Nanobody mutants against a DUF3717 domain-containing protein

Target, a DUF3717 domain-containing protein: MNAITLPQIEAAINYWRNVSPSTGDESRLCPEAAALATPYALMIMSHRRELPMADIGDKARDALARWRAAGGE

Starting nanobody, numbered sequentially rather than by an antibody scheme: QVQLVESGGGLVQAGGSLKVSCAASGRLSSAYMTAWFRQAPGKEREFVSGILRFGITLYADSVKGRFTISRDNTKNTVSLQMDSLKPEDTAVYYCAASGISNDLGGRAEEFQYWGQGTQVTVSS

A model of the two together, with the target as the first chain:
């Protein structure tokens, strides 16, 4: 029922980066952050500040749902 | 203001490799993308590759699998490793960075900061 906004997907990506071991390095994205990278890149390259949840793949939707369950908005 | 300076261009034979680098003089804390564009004589400047926040990389279809973009945040540099070069890759390569703009994309008009360019020539 809804869309994800650019600030929300950035917050979700940042959340998942912090759930990984805290090395502090410029490390590879964890699976959840990597799944979110696809819709994020699409939004940037197509000038879309919102993306319908229906246009987002299952792994990315799962990563967003778990982010929201952890308190993300 | 951010200044961008490219280096590493040159002449290389087809099939060869070359690495171009872009050094930034200031930190662009809110930048959404640092990118490489190229412009061949008589053509418009075209997007080659970009690196987004969080390290997410993008490539034009014409260079996928041959070019690799990377970023070193410690040195404030972005590099483009170019392998399997073709004569069609001959161009001036420009480093560009987006500011806080909401109208990001792969179009050159959407980037606020530009380097002077470095020539890459690929001979047959």
């Amino acid at each position: 029922m809804n869309a994800i906004t650019l600030p929300q997907i950035e917050a979700a990506i940042n959340y998942w980066r912090n759930v990984s071991p805290s090395t502090g390095d410029e490390s590879r994205l964890c699976p959840e952050a990597a799944a979110l990278a696809t819709p994020y890149a699409l939004m940037i390259m197509s000038h879309r500040r919102e993306l319908p949840m229906a246009d987002i793949g299952d792994k990315a939707r799962d990563a967003l749902a778990r982010w929201r369950a952890a308190g993300g908005e | 203001q951010v200044q961008l300076v490219e280096s590493g261009g040159g002449l290389v034979q087809a099939g060869g490799s070359l690495k171009v680098s872009c050094a930034a003089s200031g930190r662009l804390s809110s930048a959404y993308m640092t990118a490489w564009f190229r412009q061949a004589p008589g053509k418009e400047r075209e997007f080659v590759s970009g690196i987004l926040r969080f390290g997410i990389t993008l490539y034009a279809d014409s260079v996928k699998g041959r070019f690799t973009i990377s970023r070193d945040n410690t040195k404030n540099t972005v590099s483009l490793q170019m392998d399997s070069l073709k004569p069609e890759d001959t161009a001036v390569y420009y480093c560009a960075a987006s500011g806080i703009s909401n109208d990001l994309g792969g179009r050159a008009e959407e980037f606020q900061y530009w380097g002077q360019g470095t020539q890459v020539t690929v001979s047959s």

Every structure and binding effect described here is computed, not measured.

What does L104D, in the nanobody's CDR3, do to the starting design, our baseline? Predicted binding is weaker. Leu104 only grazes the target's Ile44 and His47, but with Asp there the complex cannot be modelled reliably. A charge may be costly beside nonpolar Ile44.

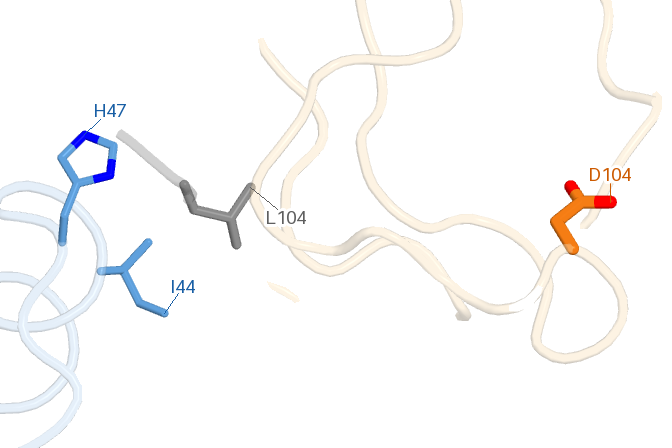
L104D laid onto the baseline's pose near Ile44 and His47, with the old side chain gray, the new one orange and target residues blue. Each close-up shows one of several predicted models, with close polar atoms joined by dashes; the discussion ignores those that don't recur across predictions.

Does I56V in CDR2 matter? Predicted binding is essentially unchanged. Valine is one carbon shorter than isoleucine, yet it rests against the same target residues, Ala37 and Tyr40.

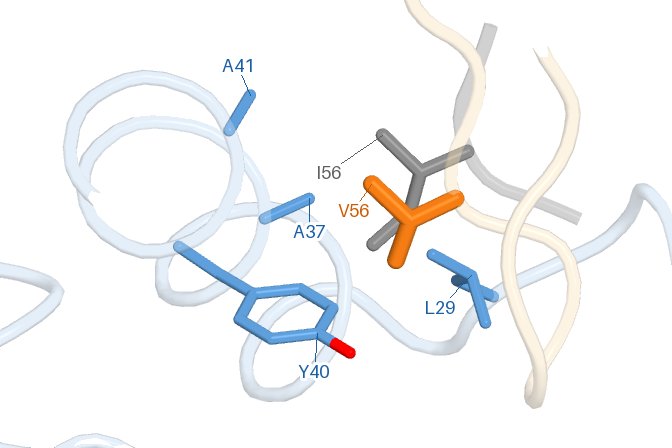
I56V with the target's Leu29, Ala37, Tyr40 and Ala41.

How does G105N in CDR3 fare? The mutant is predicted to bind more weakly. Gly105 lies lightly against the target's Ile44, Met45 and His47, and the Asn version has no dependable placement. Perhaps a side chain does not fit, or the loop needs glycine's backbone freedom.

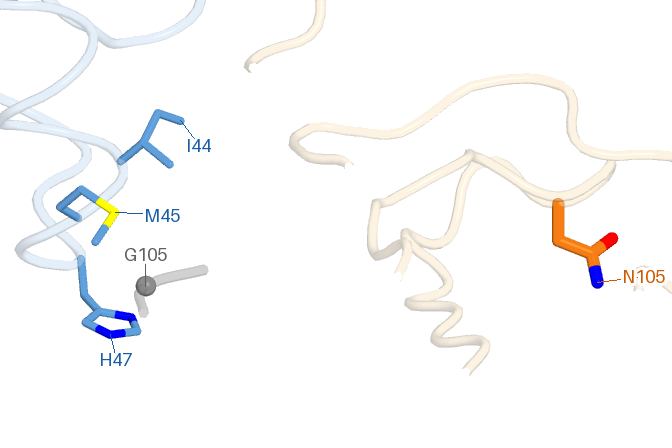
G105N overlaid on the baseline's pose, beside the target's Ile44, Met45 and His47.

What follows from R53Q in CDR2? Predicted binding stays about level. Arg53 just brushes the target's Glu10, whereas Gln hydrogen-bonds to both Glu10 and Tyr40, and the nanobody's Leu52 gains contact with the target's Ile44. New hydrogen bonds need not pay, possibly because they replace bonds to water. The baseline keeps Arg.

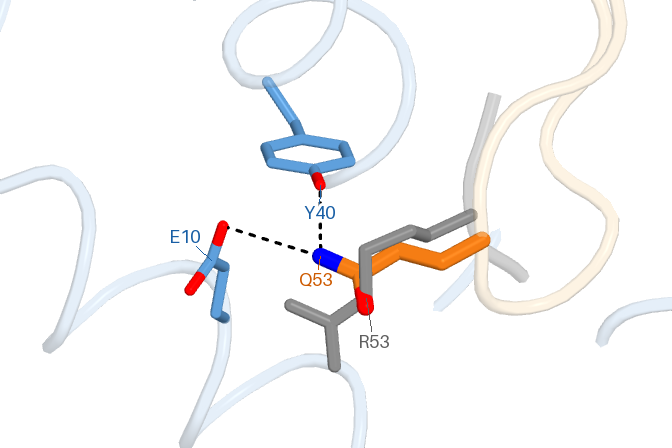
R53Q with the target's Glu10 and Tyr40.

What is the effect of L58E in CDR2? This mutant is expected to be a much weaker binder. Leu58 covers the target's Ala41 and Met45, while Glu leaves the binding arrangement uncertain. That nonpolar patch probably offers a carboxylate nothing in exchange for the water it must shed.

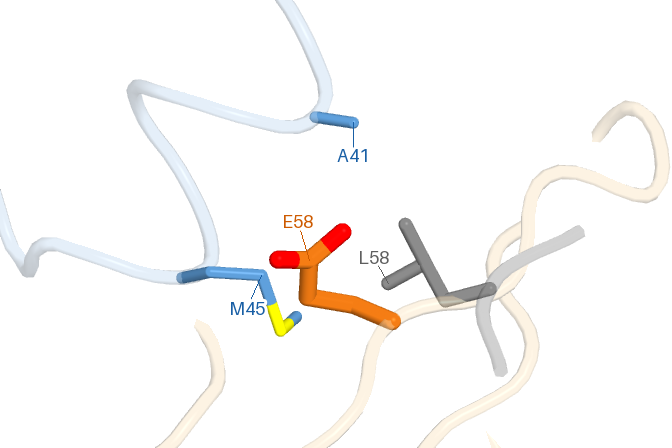
L58E with the target's Ala41 and Met45.

And F54V, also in CDR2? Predicted binding is weaker. The Phe54 ring lies across Glu10, Ile13, Asn14 and Arg17 on a target helix, and no trustworthy complex emerges with Val. Although hydrophobic, valine is probably too small to span that surface.

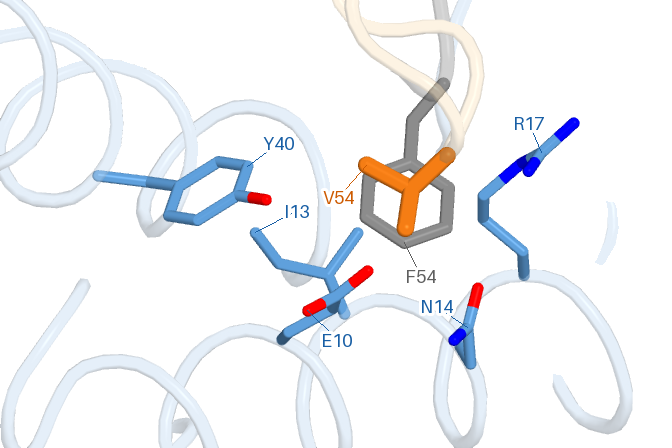
F54V with the target's Glu10, Ile13, Asn14, Arg17 and Tyr40.

What happens with I56F? The nanobody is predicted to bind more weakly. Ile56 fits against the target's Ala37 and Tyr40, but the Phe mutant cannot be positioned with confidence. A rigid ring may be too bulky for this spot.

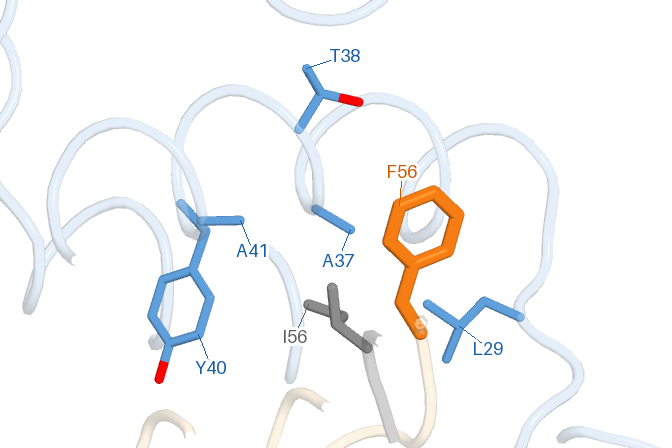
I56F with the target's Leu29, Ala37, Thr38, Tyr40 and Ala41.

What comes of L52I in CDR2? Predicted binding is much stronger, and this mutant becomes the baseline. Leu52 leans on the target's Tyr40; Ile keeps that contact and also reaches the target's Ile44. The two side chains are isomers, so the gain likely comes from shape, with branching nearer the backbone giving a closer fit.

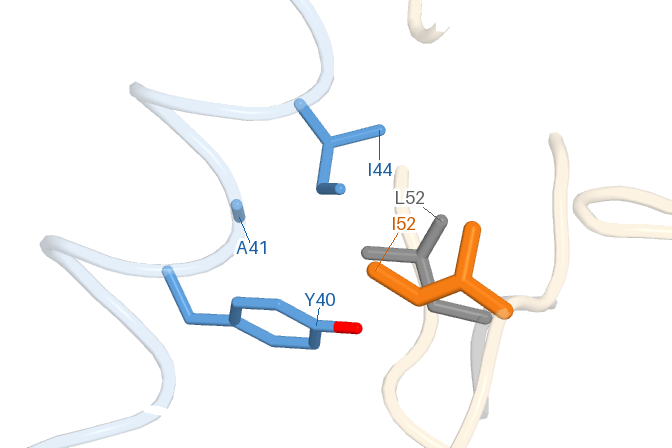
L52I with the target's Tyr40, Ala41 and Ile44.

How does L104Y compare with this baseline? It is predicted to bind about as tightly, so Leu stays. Leu104 now nestles against the target's Leu6, Ile44 and His47. Tyr retains Leu6 and Ile44 and meets His47 through a backbone hydrogen bond. Together with the Asp result, this suggests that the position accepts different shapes with ample nonpolar surface.

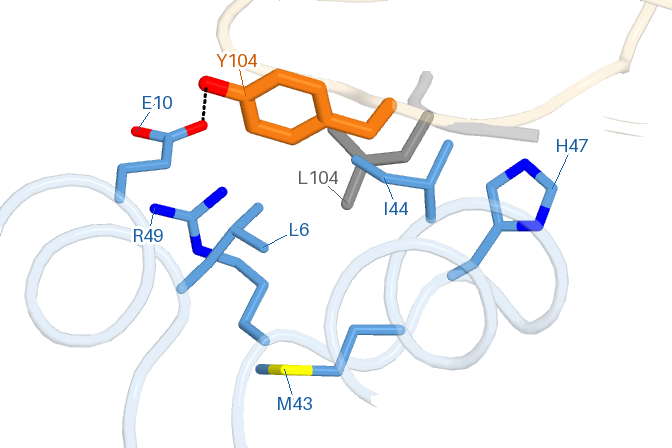
L104Y with the target's Leu6, Glu10, Met43, Ile44, His47 and Arg49.

Does D103A in CDR3 make a difference? Predicted binding hardly moves, and Asp is retained. Asp103 has no lasting contact with the target in this baseline, and Ala merely skims the target's Arg49, so there seems little to lose or gain.

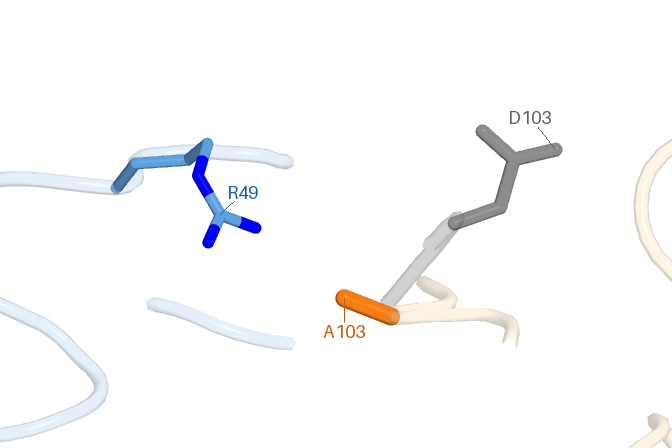
D103A near the target's Arg49, with the old binder laid onto the new pose.

Where does F54N leave the design? Predicted binding is far weaker. In this baseline Phe54 contacts the target's Tyr40 as well as Glu10, Ile13, Asn14 and Arg17, while the Asn mutant finds no convincing fit. Several of those neighbours are polar, but the failure of both Asn and Val suggests that what counts is a broad ring against their carbon-rich parts.

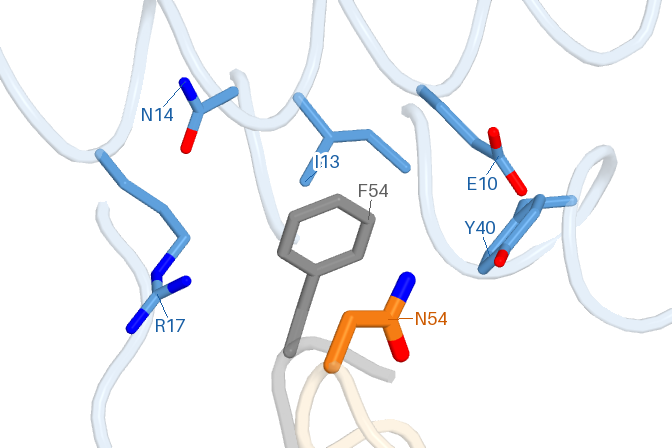
F54N placed on the baseline's pose, with the target's Glu10, Ile13, Asn14, Arg17 and Tyr40.

What about Y32K in CDR1? The mutant is predicted to bind more tightly and takes over as the baseline. Tyr32 hydrogen-bonds to the target's Glu10 and Tyr40 and presses on its Ile44, whereas Lys makes no persistent contact. Meanwhile, the nanobody's Arg53 settles against the target's Glu10. Removing the ring may make room for that, or the added positive charge may suit Glu10, but the contacts alone do not account for the gain.

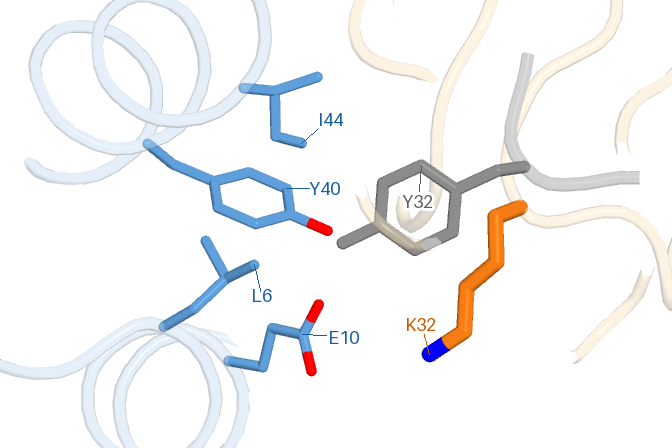
Y32K with the target's Leu6, Glu10, Tyr40 and Ile44.

How does the design respond to G106W in CDR3? It is expected to be a weaker binder. Gly106 scarcely meets the target's Met45, while Trp lies against it and hydrogen-bonds to its backbone. However, the target's His47 loses its packing with the nanobody's Leu104 and its hydrogen bonds to the nanobody's Gly105 backbone and Glu110. The large ring apparently gains its local contacts by disturbing the rest of the loop.

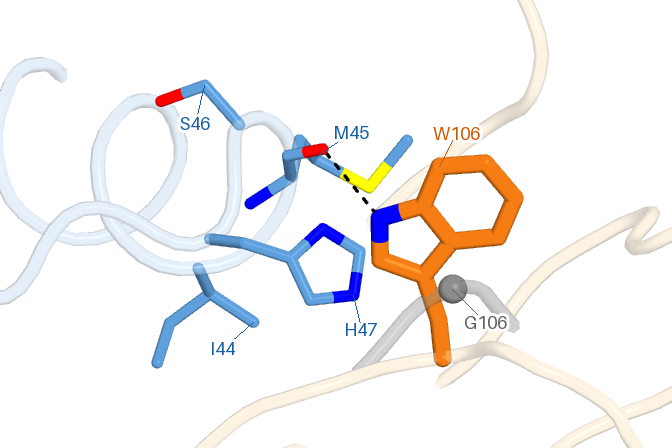
G106W with the target's Ile44, Met45, Ser46 and His47.

What does I56V do now that the baseline carries L52I and Y32K? It is predicted to bind much more weakly. Ile56 here reaches the target's Leu29 in addition to Ala37 and Tyr40, and Val falls short of Leu29. The nanobody's Arg53 and Leu104 also lose their packing against the target's Glu10 and His47, respectively. A carbon that was dispensable at the start now seems to help seat the whole interface.

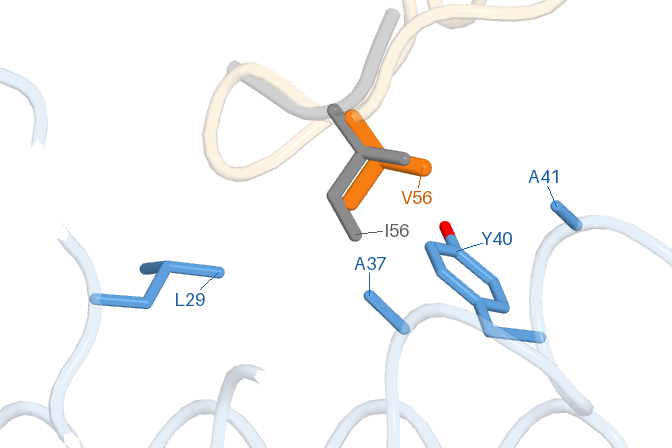
I56V in the L52I/Y32K background, with the target's Leu29, Ala37, Tyr40 and Ala41.

What results from E110D in CDR3? Predicted binding is stronger, making this the new baseline. Glu110 both hydrogen-bonds to the target's His47 and packs against it; Asp keeps only the hydrogen bond. A shorter side chain may give up less freedom in forming that bond, though the contacts do not establish why it does better.

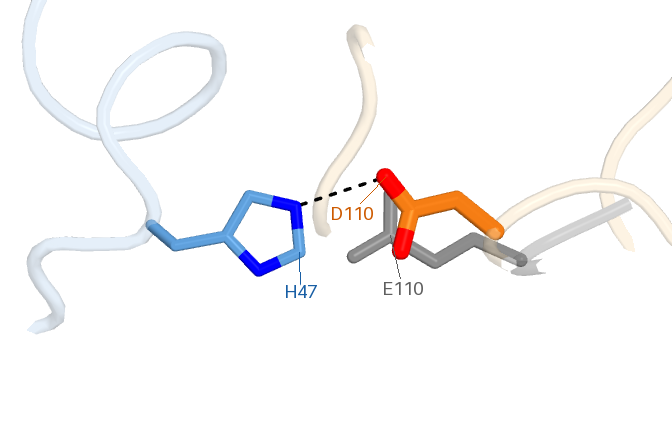
E110D with the target's His47.

And how does I56V behave once E110D is also present? Predicted binding is weaker, so Ile remains. Ile56 touches the target's Leu29, Ala37 and Tyr40, but Val holds only Ala37. Across these backgrounds, shortening this side chain is costly when Ile reaches Leu29, which suggests that a mutation's effect depends on how the rest of the binder sits.

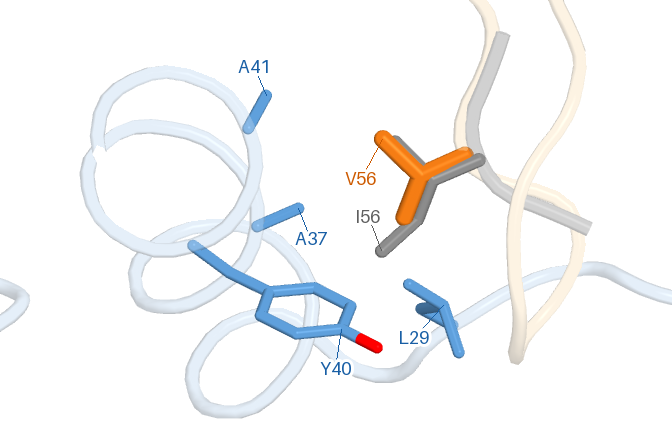
I56V in the background containing E110D, with the target's Leu29, Ala37, Tyr40 and Ala41.

The best design overall combines Y32K, L52I and E110D. It is predicted to bind far more tightly than the starting nanobody, and its interface is modelled with confidence.

Final nanobody: QVQLVESGGGLVQAGGSLKVSCAASGRLSSAKMTAWFRQAPGKEREFVSGIIRFGITLYADSVKGRFTISRDNTKNTVSLQMDSLKPEDTAVYYCAASGISNDLGGRAEDFQYWGQGTQVTVSS

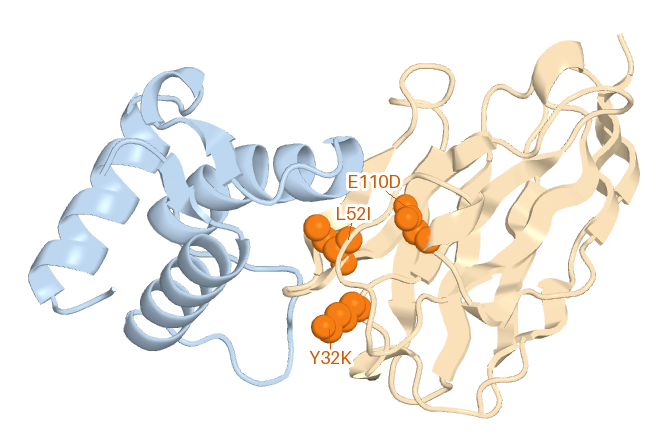
The whole final complex, with the target pale blue, the nanobody pale orange and the side chains that differ from the start as orange spheres.

The predictions favor a closely fitted hydrophobic CDR2 against the target's helices. On the nanobody, that means Ile52 against the target's Tyr40 and Ile44, the broad ring of Phe54 over Glu10, Ile13, Asn14, Arg17 and Tyr40, and Ile56 reaching Leu29, Ala37 and Tyr40. The nanobody's Leu58 covers the target's Ala41 and Met45, helped at Met45 by framework Phe47, which was never varied.

Around the target's His47, the predictions favor a CDR3 with Leu or Tyr at 104, glycines at 105 and 106, and a short acidic side chain at 110. In the final model, the nanobody's Gly105 backbone hydrogen-bonds to the target's Ile44 and His47, and its Arg107 also rests on His47. Salt bridges join the nanobody's Arg53, Arg71 and Asp103 to the target's Glu10, Glu26 and Arg49, respectively. Their worth is uncertain, since Arg71 was never changed and replacing the other two made little difference in earlier baselines. At nanobody position 32, Lys is preferred to Tyr despite making no steady contact.

The predictions argue against acidic residues at nanobody positions 58 and 104, small side chains at 54, either shrinking Ile56 or giving it a ring, and replacing the glycines at 105 and 106 with larger residues, even when that adds contacts locally.